# Redesigning a minibinder for phycocyanobilin:ferredoxin oxidoreductase

The target is phycocyanobilin:ferredoxin oxidoreductase from Gloeobacterales.

Target sequence: MHEGNRSPRPMRMEAKTVKPRHPLVSRLAELLVSTWGEYLQLEPYHLPADLGFVEGQLEGDRLTIVNRCYQSRVFRKLHLELATIGPNLDILHCVMYPRPQFDLPIYGTDIVASTQMVSAAIVDLSPVRGELPPAYLAGLEPSFARCTDFGQLRNLPPWGTIFSPRCVFARVVTPTEADLFMEISRAYLRFHCEQAARAEAVDTATEAQILAGQRHYCEQQQQNDKTRRILAQAFDEAWAERYIRTVLFDLPQ

Starting binder, 64 residues: RDFDDLDDDEFLSLLLRVRREYNRLLEQGEEDSEDFPFFRSLFLYLMDFFFDNGNFSILFFFFK

Structure prediction before any mutation:
């Protein structure tokens, strides 16, 4: 019997290279890009050639990261990061960084999903001048109020001073909860894009405050030692530092 | 069990190792084994602990 104690004949490479992402990750990624296209005049954002798609190893599992970046009149960077670790862990990360001359909060969302459940789903508008603008508090309220329909909201960390009063952070187990997270995310995203479409440049003093707030956000994120450790294990320390400062949390000018 | 005693590298290594064992049991169809509920529960617990300390950009991103 030549049962191969040998490698089995290869699985169709298409299955290995085309495995679909977790449905919630795919849905949110599609919503982000389609909504950006609807509301914004997207322009390419140039990443270094080696940082748009990367592969690494994390404890024997293949790690892949795909980065899609754009910019627009109002946003200096629209970043969508899609990662897969091994056969069944999918991650979405997205941040929308306004240009400092526009008085807008930072939109952020993350999903961490396995086949069994979405362990974490979070969406927020992070203020950069102390607190969320009143228009955002009011505009997000109807969708935020629905967060009580999640079976398990997650507590924000005590050190999480960047989170707004409209942050939704939940475990998502059921298809109904997945639809709810999508509805909230859609409403938050559309509201934010509507505000961005009508935003006008602020005066120099206000721009300086916004710039300082965005630099603080990025500098705090660059101090995230756990992110550095994961990336350094998958690649190396120098690469991780470069990725953090170039792709994830580059400082505004 | 107090995972606060592990440094970040030790915790990450534990999380990923537990994840690998959980995935191995799934791939080999061993959902009925006595080990499966243990590794599933431990993996989910470690993921919850990880998110309650919420610090990873590549995996989990909302930070100050």
């Amino acid at each position: 019997m030549h049962e191969g104690n040998r490698s089995p004949r290869p699985m169709r490479m298409e299955a290995k290279t085309v495995k679909p992402r977790h449905p919630l990750v795919s849905r949110l990624a599609e919503l982000l890009v389609s909504t950006w296209g609807e509301y914004l005049q997207l322009e390419p954002y140039h990443l270094p050639a080696d940082l748009g798609f990367v592969e690494g190893q994390l404890e024997g599992d293949r790690l892949t990261i795909v980065n899609r970046c754009y910019q627009s009149r109002v946003f200096r960077k629209l970043h969508l990061e899609l990662a897969t670790i091994g056969p069944n862990l999918d991650i979405l990360h997205c941040v929308m960084y306004p240009r400092p001359q526009f008085d807008l909060p930072i939109y952020g969302t993350d999903i961490v999903a396995s086949t069994q459940m979405v362990s974490a789903a979070i969406v927020d508008l992070s203020p950069v001048r102390g607190e969320l603008p009143p228009a955002y508090l009011a505009g997000l309220e109807p969708s935020f109020a629905r967060c009580t329909d999640f079976g398990q909201l997650r507590n924000l960390p005590p050190w999480g001073t960047i989170f707004s009063p409209r942050c939704v952070f939940a475990r998502v187990v059921t298809p109904t909860e997945a639809d709810l997270f999508m509805e909230i995310s859609r409403a938050y995203l559309r509201f934010h894009c509507e505000q961005a479409a009508r935003a006008e440049a602020v005066d120099t003093a206000t721009e300086a405050q916004i710039l300082a707030g965005q630099r603080h956000y990025c500098e705090q994120q660059q101090q995230n030692d756990k992110t550095r450790r994961i990336l350094a294990q998958a690649f190396d320390e120098a690469w991780a530092e470069r990725y953090i400062r170039t792709v994830l949390f580059d400082l505004p000018q | 069990r107090d995972f606060d005693d592990l440094d970040d590298d030790e915790f990450l290594s534990l999380l990923l190792r537990v994840r690998r064992e959980y995935n191995r049991l799934l791939e080999q169809g061993e959902e009925d084994s006595e080990d499966f509920p243990f590794f599933r529960s431990l993996f989910l617990y470690l993921m919850d602990f990880f998110f309650d300390n919420g610090n990873f950009s590549i995996l989990f991103f909302f930070f100050k």

Every structure and every effect on binding described here is computed from models; none has been tested in the lab.

## Round 1: F51Y

F51 sits on the binder's second helix. The starting design has no reliable modelled placement on the target, so its contacts can't be read. The change adds a hydroxyl to the ring.

Y51 is predicted to be deleterious, and the starting design stays the best so far. The model still finds no dependable placement, so the contacts offer no explanation.

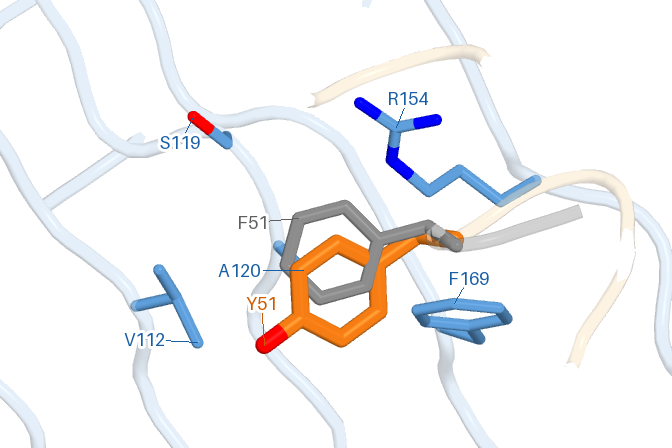
F51Y, with the old side chain in gray, the new one in orange and target residues V112, S119, A120, R154 and F169 in blue. Only one of the repeated predictions is pictured each time, with dashes for its possible hydrogen bonds; the description keeps to bonds found in a majority of the models.

## Round 2: R19S and S57G

R19 is on helix 1 and S57 on helix 3. Neither has contacts that can be read beforehand. One change swaps a long, charged side chain for a small polar one; the other removes a side chain altogether.

Together they are predicted to boost binding, and both are carried forward. The binder now has a readable placement, in which S19 hydrogen-bonds to the target's N88, a plausible match of two polar groups. G57 has no steady contact, and the pair can't be separated.

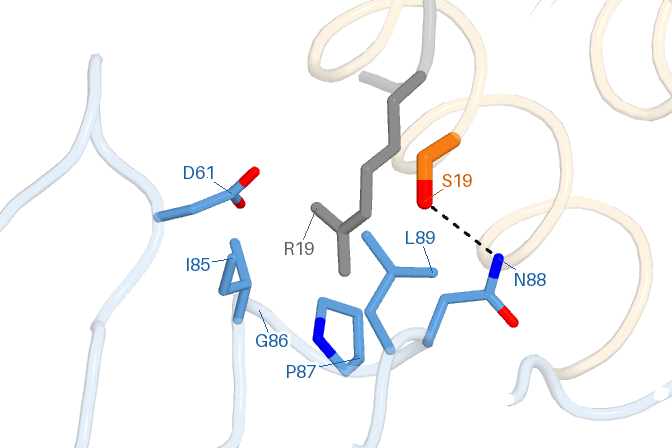
R19S beside target residues D61, I85, G86, P87, N88 and L89.

## Round 3: N23F, L59F and F60M

N23, on helix 1, packs against the target's P87 and N88. L59, at the end of helix 3, lightly touches E81, A83, I91 and D110, while F60, in the tail that follows, grazes T227. Two positions gain a ring and one loses it.

The modelled interface deteriorates, so the best design so far is unchanged. The variant has no trustworthy placement, which leaves the cause open among the three changes.

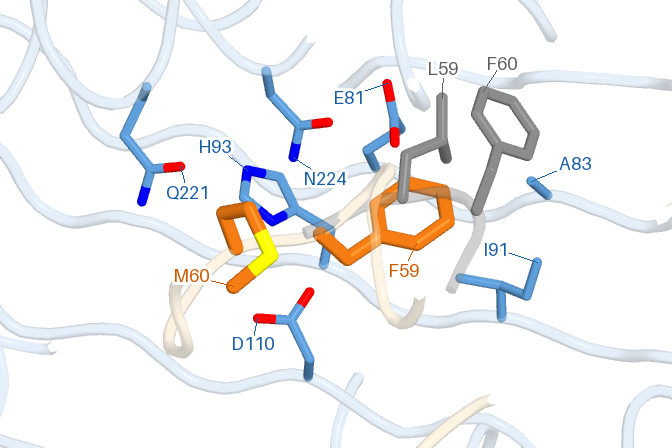
F60M and L59F, laid onto the earlier design's pose, near target residues E81, A83, I91, H93, D110, Q221 and N224.

## Round 4: L16R, G54H and G57N

The binder's L16, on helix 1, packs against the target's L58. G54, in the loop before helix 3, brushes W159, and G57 touches nothing steadily. All three side chains become larger and more polar.

Predicted affinity is much lower, and none of the changes is kept. The placement is lost. Putting a charge where L16 met a greasy leucine may contribute, but the two glycine replacements could matter as well.

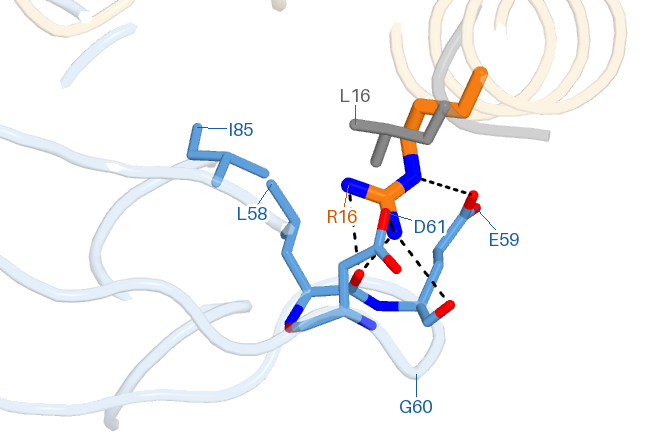
L16R near target residues L58, E59, G60, D61 and I85.

## Round 5: N23F, P37K and D52E

N23 again starts out packed on P87 and N88. On helix 2, P37 has no steady contact, while D52 forms a salt bridge with the target's R154.

This set is predicted to be beneficial and becomes the best design so far. F23 keeps the same two neighbors, where a ring probably offers P87 more nonpolar surface than an amide. K37 touches nothing steadily, and E52 loses the salt bridge, so the contacts explain the gain only in part.

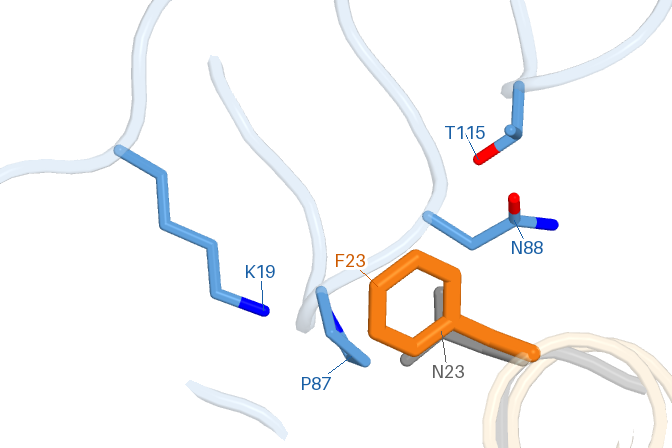
N23F against target residues K19, P87, N88 and T115.

## Round 6: L26Y and N55K

L26, near the end of helix 1, packs on the target's T115 and Q116. N55, at the start of helix 3, packs on K226. The first change brings in a ring with a hydroxyl, the second a positive charge.

The complex is predicted to be stabilized, and both changes are carried forward. Y26 holds the same two neighbors, and the binder shifts so that Y22 hydrogen-bonds to the backbone of T115. K55 loses its contact, perhaps because K226 is also positive. The gain may come from Y26, but no variant isolates it.

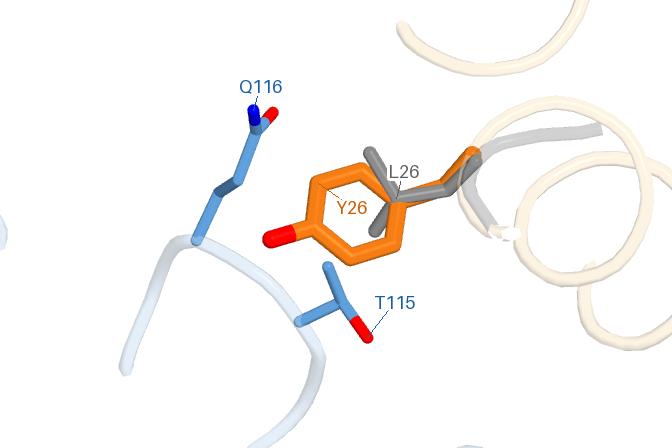
L26Y beside target residues T115 and Q116.

## Round 7: F61L

F61, in the C-terminal tail, packs on the target's T227, L248 and F249. Leucine is still greasy, but smaller and without the ring.

The change is predicted to be neutral, and the best design so far stays as it was. L61 keeps T227 but loses L248 and F249, as a smaller side chain might. Why that costs nothing is not clear from the contacts.

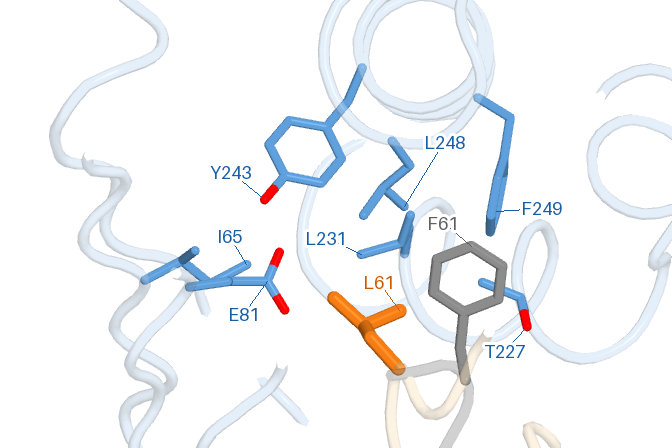
F61L among target residues I65, E81, T227, L231, Y243, L248 and F249.

## Round 8: D8M, Y22F and F63H

D8, at the start of helix 1, forms salt bridges with the target's K226 and R229. Y22 hydrogen-bonds to Q116 and to the backbone of T115. F63, in the tail, has no steady contact.

Predicted binding is weaker, and the changes are dropped. M8 still packs on K226 and R229 and adds I230, but can't form a salt bridge; F22 still packs on T115 but has no hydroxyl for hydrogen bonding. H63 only grazes W159, I162 and Q221. Lost polar contacts are a likely reason, though the pose also shifts.

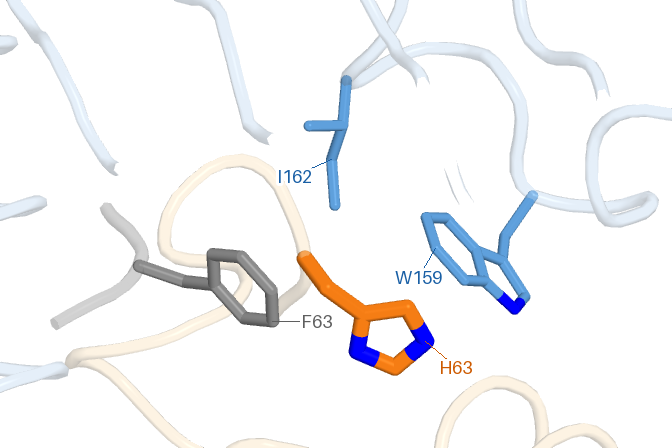
F63H near target residues W159 and I162, with the old binder laid onto the new pose.

## Round 9: L12V, L16N and I58R

On helix 1, L12 skims the target's I230, and L16 packs on L58 and E59. I58, on helix 3, also packs on I230. The changes trim one greasy side chain and make two others polar.

The result is predicted to be strongly deleterious, and the best design so far stands. No reliable placement remains. Losing nonpolar surface near I230 and L58 is a reasonable suspect, but the three changes can't be told apart.

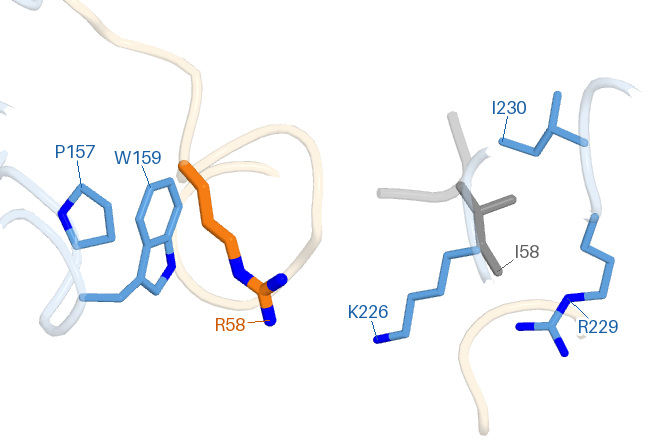
I58R, laid onto the earlier design's pose, near target residues P157, W159, K226, R229 and I230.

## Round 10: L16R, R20K and F60I

L16 still packs on the target's L58 and E59. R20, one turn along helix 1, forms a salt bridge with D61 and hydrogen-bonds to the backbone of E59. F60 packs on I91 and V112.

Predicted affinity falls sharply, and nothing is carried forward. The placement disappears again. Arginine in place of L16 exchanges a greasy contact for a charge, but R20K and F60I may share the blame.

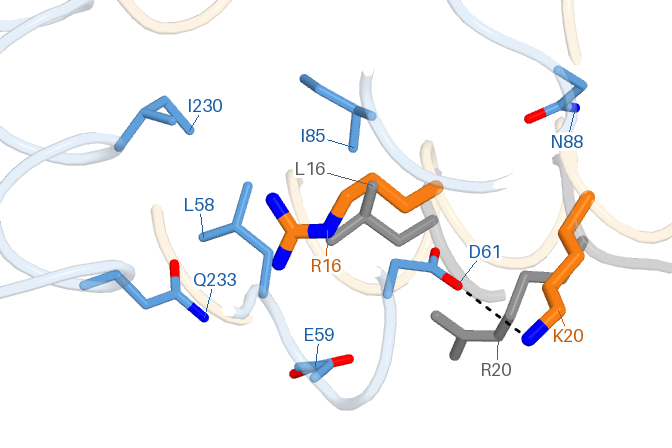
L16R and R20K near target residues L58, E59, D61, I85, N88, I230 and Q233.

## Round 11: F11L, I58L and K64P

F11, on helix 1, has no steady contact. I58 packs on the target's I230, and K64, the last residue, lightly touches W159, I162 and Q221.

The modelled interface improves, and all three changes join the best design so far. The binder's L58 now packs on K226, while P64 lightly meets I122, I162, F163 and Q221. Proline may suit these mostly nonpolar neighbors better than a charged lysine, but the credit can't be divided.

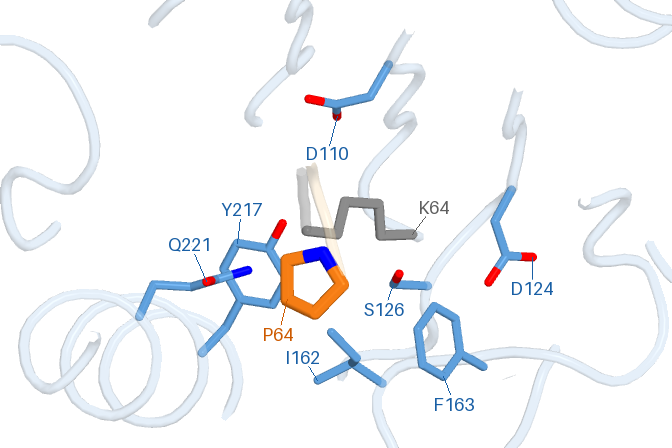
K64P near target residues D110, D124, S126, I162, F163, Y217 and Q221.

## Round 12: F63L

F63 makes light contact with the target's D110, I122, I162, Y217 and Q221. Leucine keeps the greasy character but gives up the ring.

The effect is predicted to be negligible, so F63 stays. L63 packs on P157, W159, F163 and F169, and its backbone hydrogen-bonds to Q221. These fuller contacts bring no predicted gain, and the model doesn't show why.

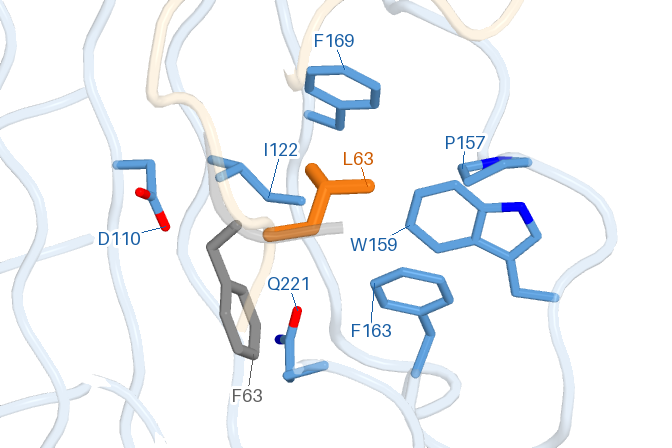
F63L among target residues D110, I122, P157, W159, F163, F169 and Q221.

## Round 13: F60M

F60 now packs on the target's L63, I65, I85, I230 and L231. Methionine replaces its rigid ring with a slim, flexible chain.

This single change is predicted to boost binding, and M60 is carried forward. It keeps I230 and L231, while F61 gains I111 and the binder's L58 gains R229. A flexible nonpolar side chain may fit here while letting its neighbors settle.

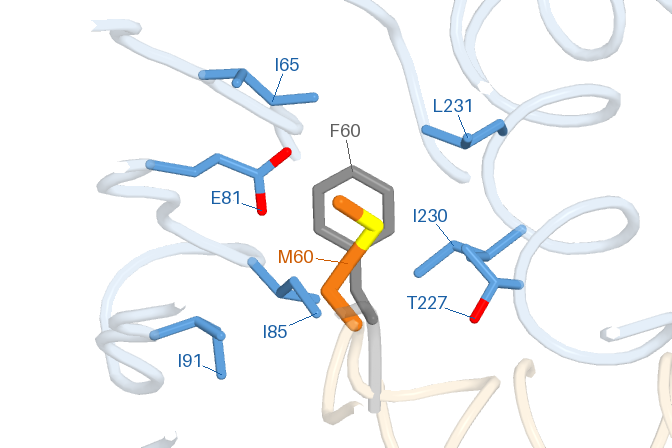
F60M among target residues I65, E81, I85, I91, T227, I230 and L231.

## Round 14: F61H

F61 now packs on the target's D110, I111, V112, A120, I122 and F169. Histidine is still aromatic, but smaller and polar.

The complex is predicted to be destabilized, and F61 remains. H61 hydrogen-bonds to E81 and packs on H93, T227 and L248, but leaves the mostly nonpolar group that F61 occupied. One hydrogen bond probably doesn't repay that loss.

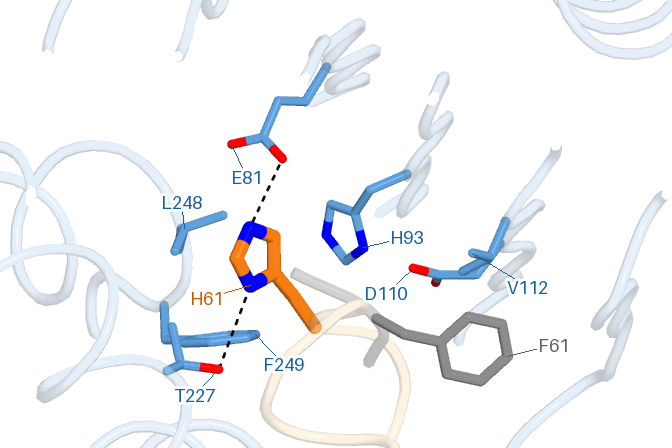
F61H near target residues E81, H93, D110, V112, T227, L248 and F249.

## Round 15: L59F and F63Y

L59 packs on the target's V112. F63 packs on I122, P157, W159, F163 and F169, with a backbone hydrogen bond to Q221.

Predicted binding is far weaker, and neither change is kept. F59 gains many neighbors, including I65, I91 and L231, but the pose shifts and Y63 only skims W159, Q220 and Q221. The loss of F63's nonpolar packing is a likely factor, though L59F may have driven the shift.

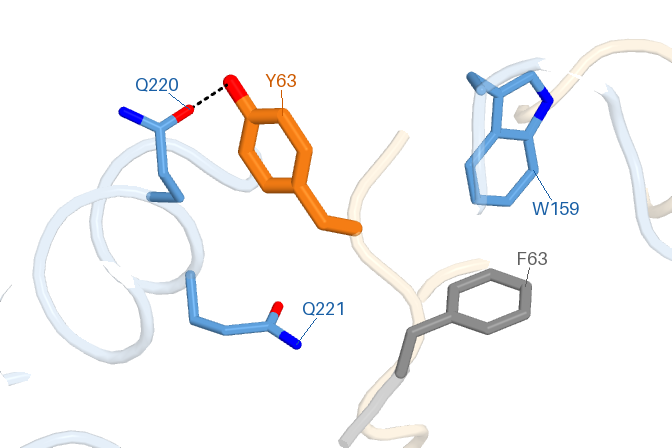
F63Y near target residues W159, Q220 and Q221, with the old binder laid onto the new pose.

## The final design

The best design overall is the one from round 13, predicted to bind far better than the start.

Final binder sequence: RDFDDLDDDELLSLLLRVSREYFRLYEQGEEDSEDFKFFRSLFLYLMDFFFENGKFGLLMFFFP

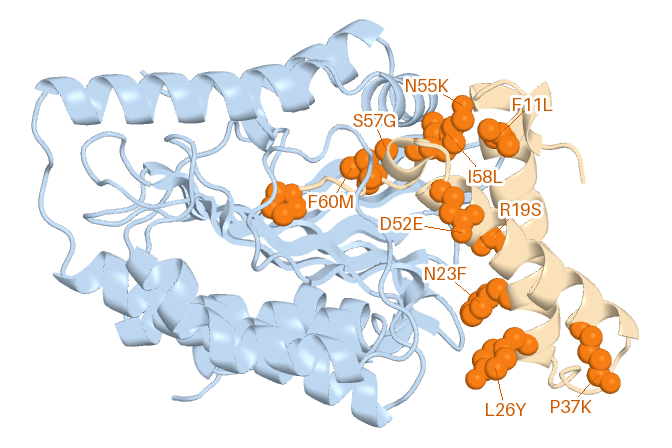
The whole final complex, with the target in pale blue, the binder in pale orange and the side chains that differ from the start as orange spheres.

## What this target wants from a binder

The predictions favor a greasy C-terminal tail. F61, F62 and F63 fill nonpolar surface around V112, I122, W159, F169 and L248. Leucine is tolerated at 61 and 63 in the backgrounds tried, but histidine at 61 is not favored; polar rings at 63 appear only in losing combinations. Position 60 favors flexible methionine, and P64 fits the winning background.

On helix 1, L16 should probably stay nonpolar: arginine and asparagine there accompany every steep loss but the last, though never alone. F23 against P87 and Y26 against T115 and Q116 belong to winning sets, although N23F also appears in a losing one.

Charge matters at the edges. D8 and D9 pair with K226 and R229, D48 with R154 and R171, and R20 with D61. Acidic side chains suit the target's basic patch, while K55 sits close to K226 and may be a remaining weak spot. It seems wise to avoid polar replacements in the greasy core, and extra bulk at L59, which appears only in losing combinations.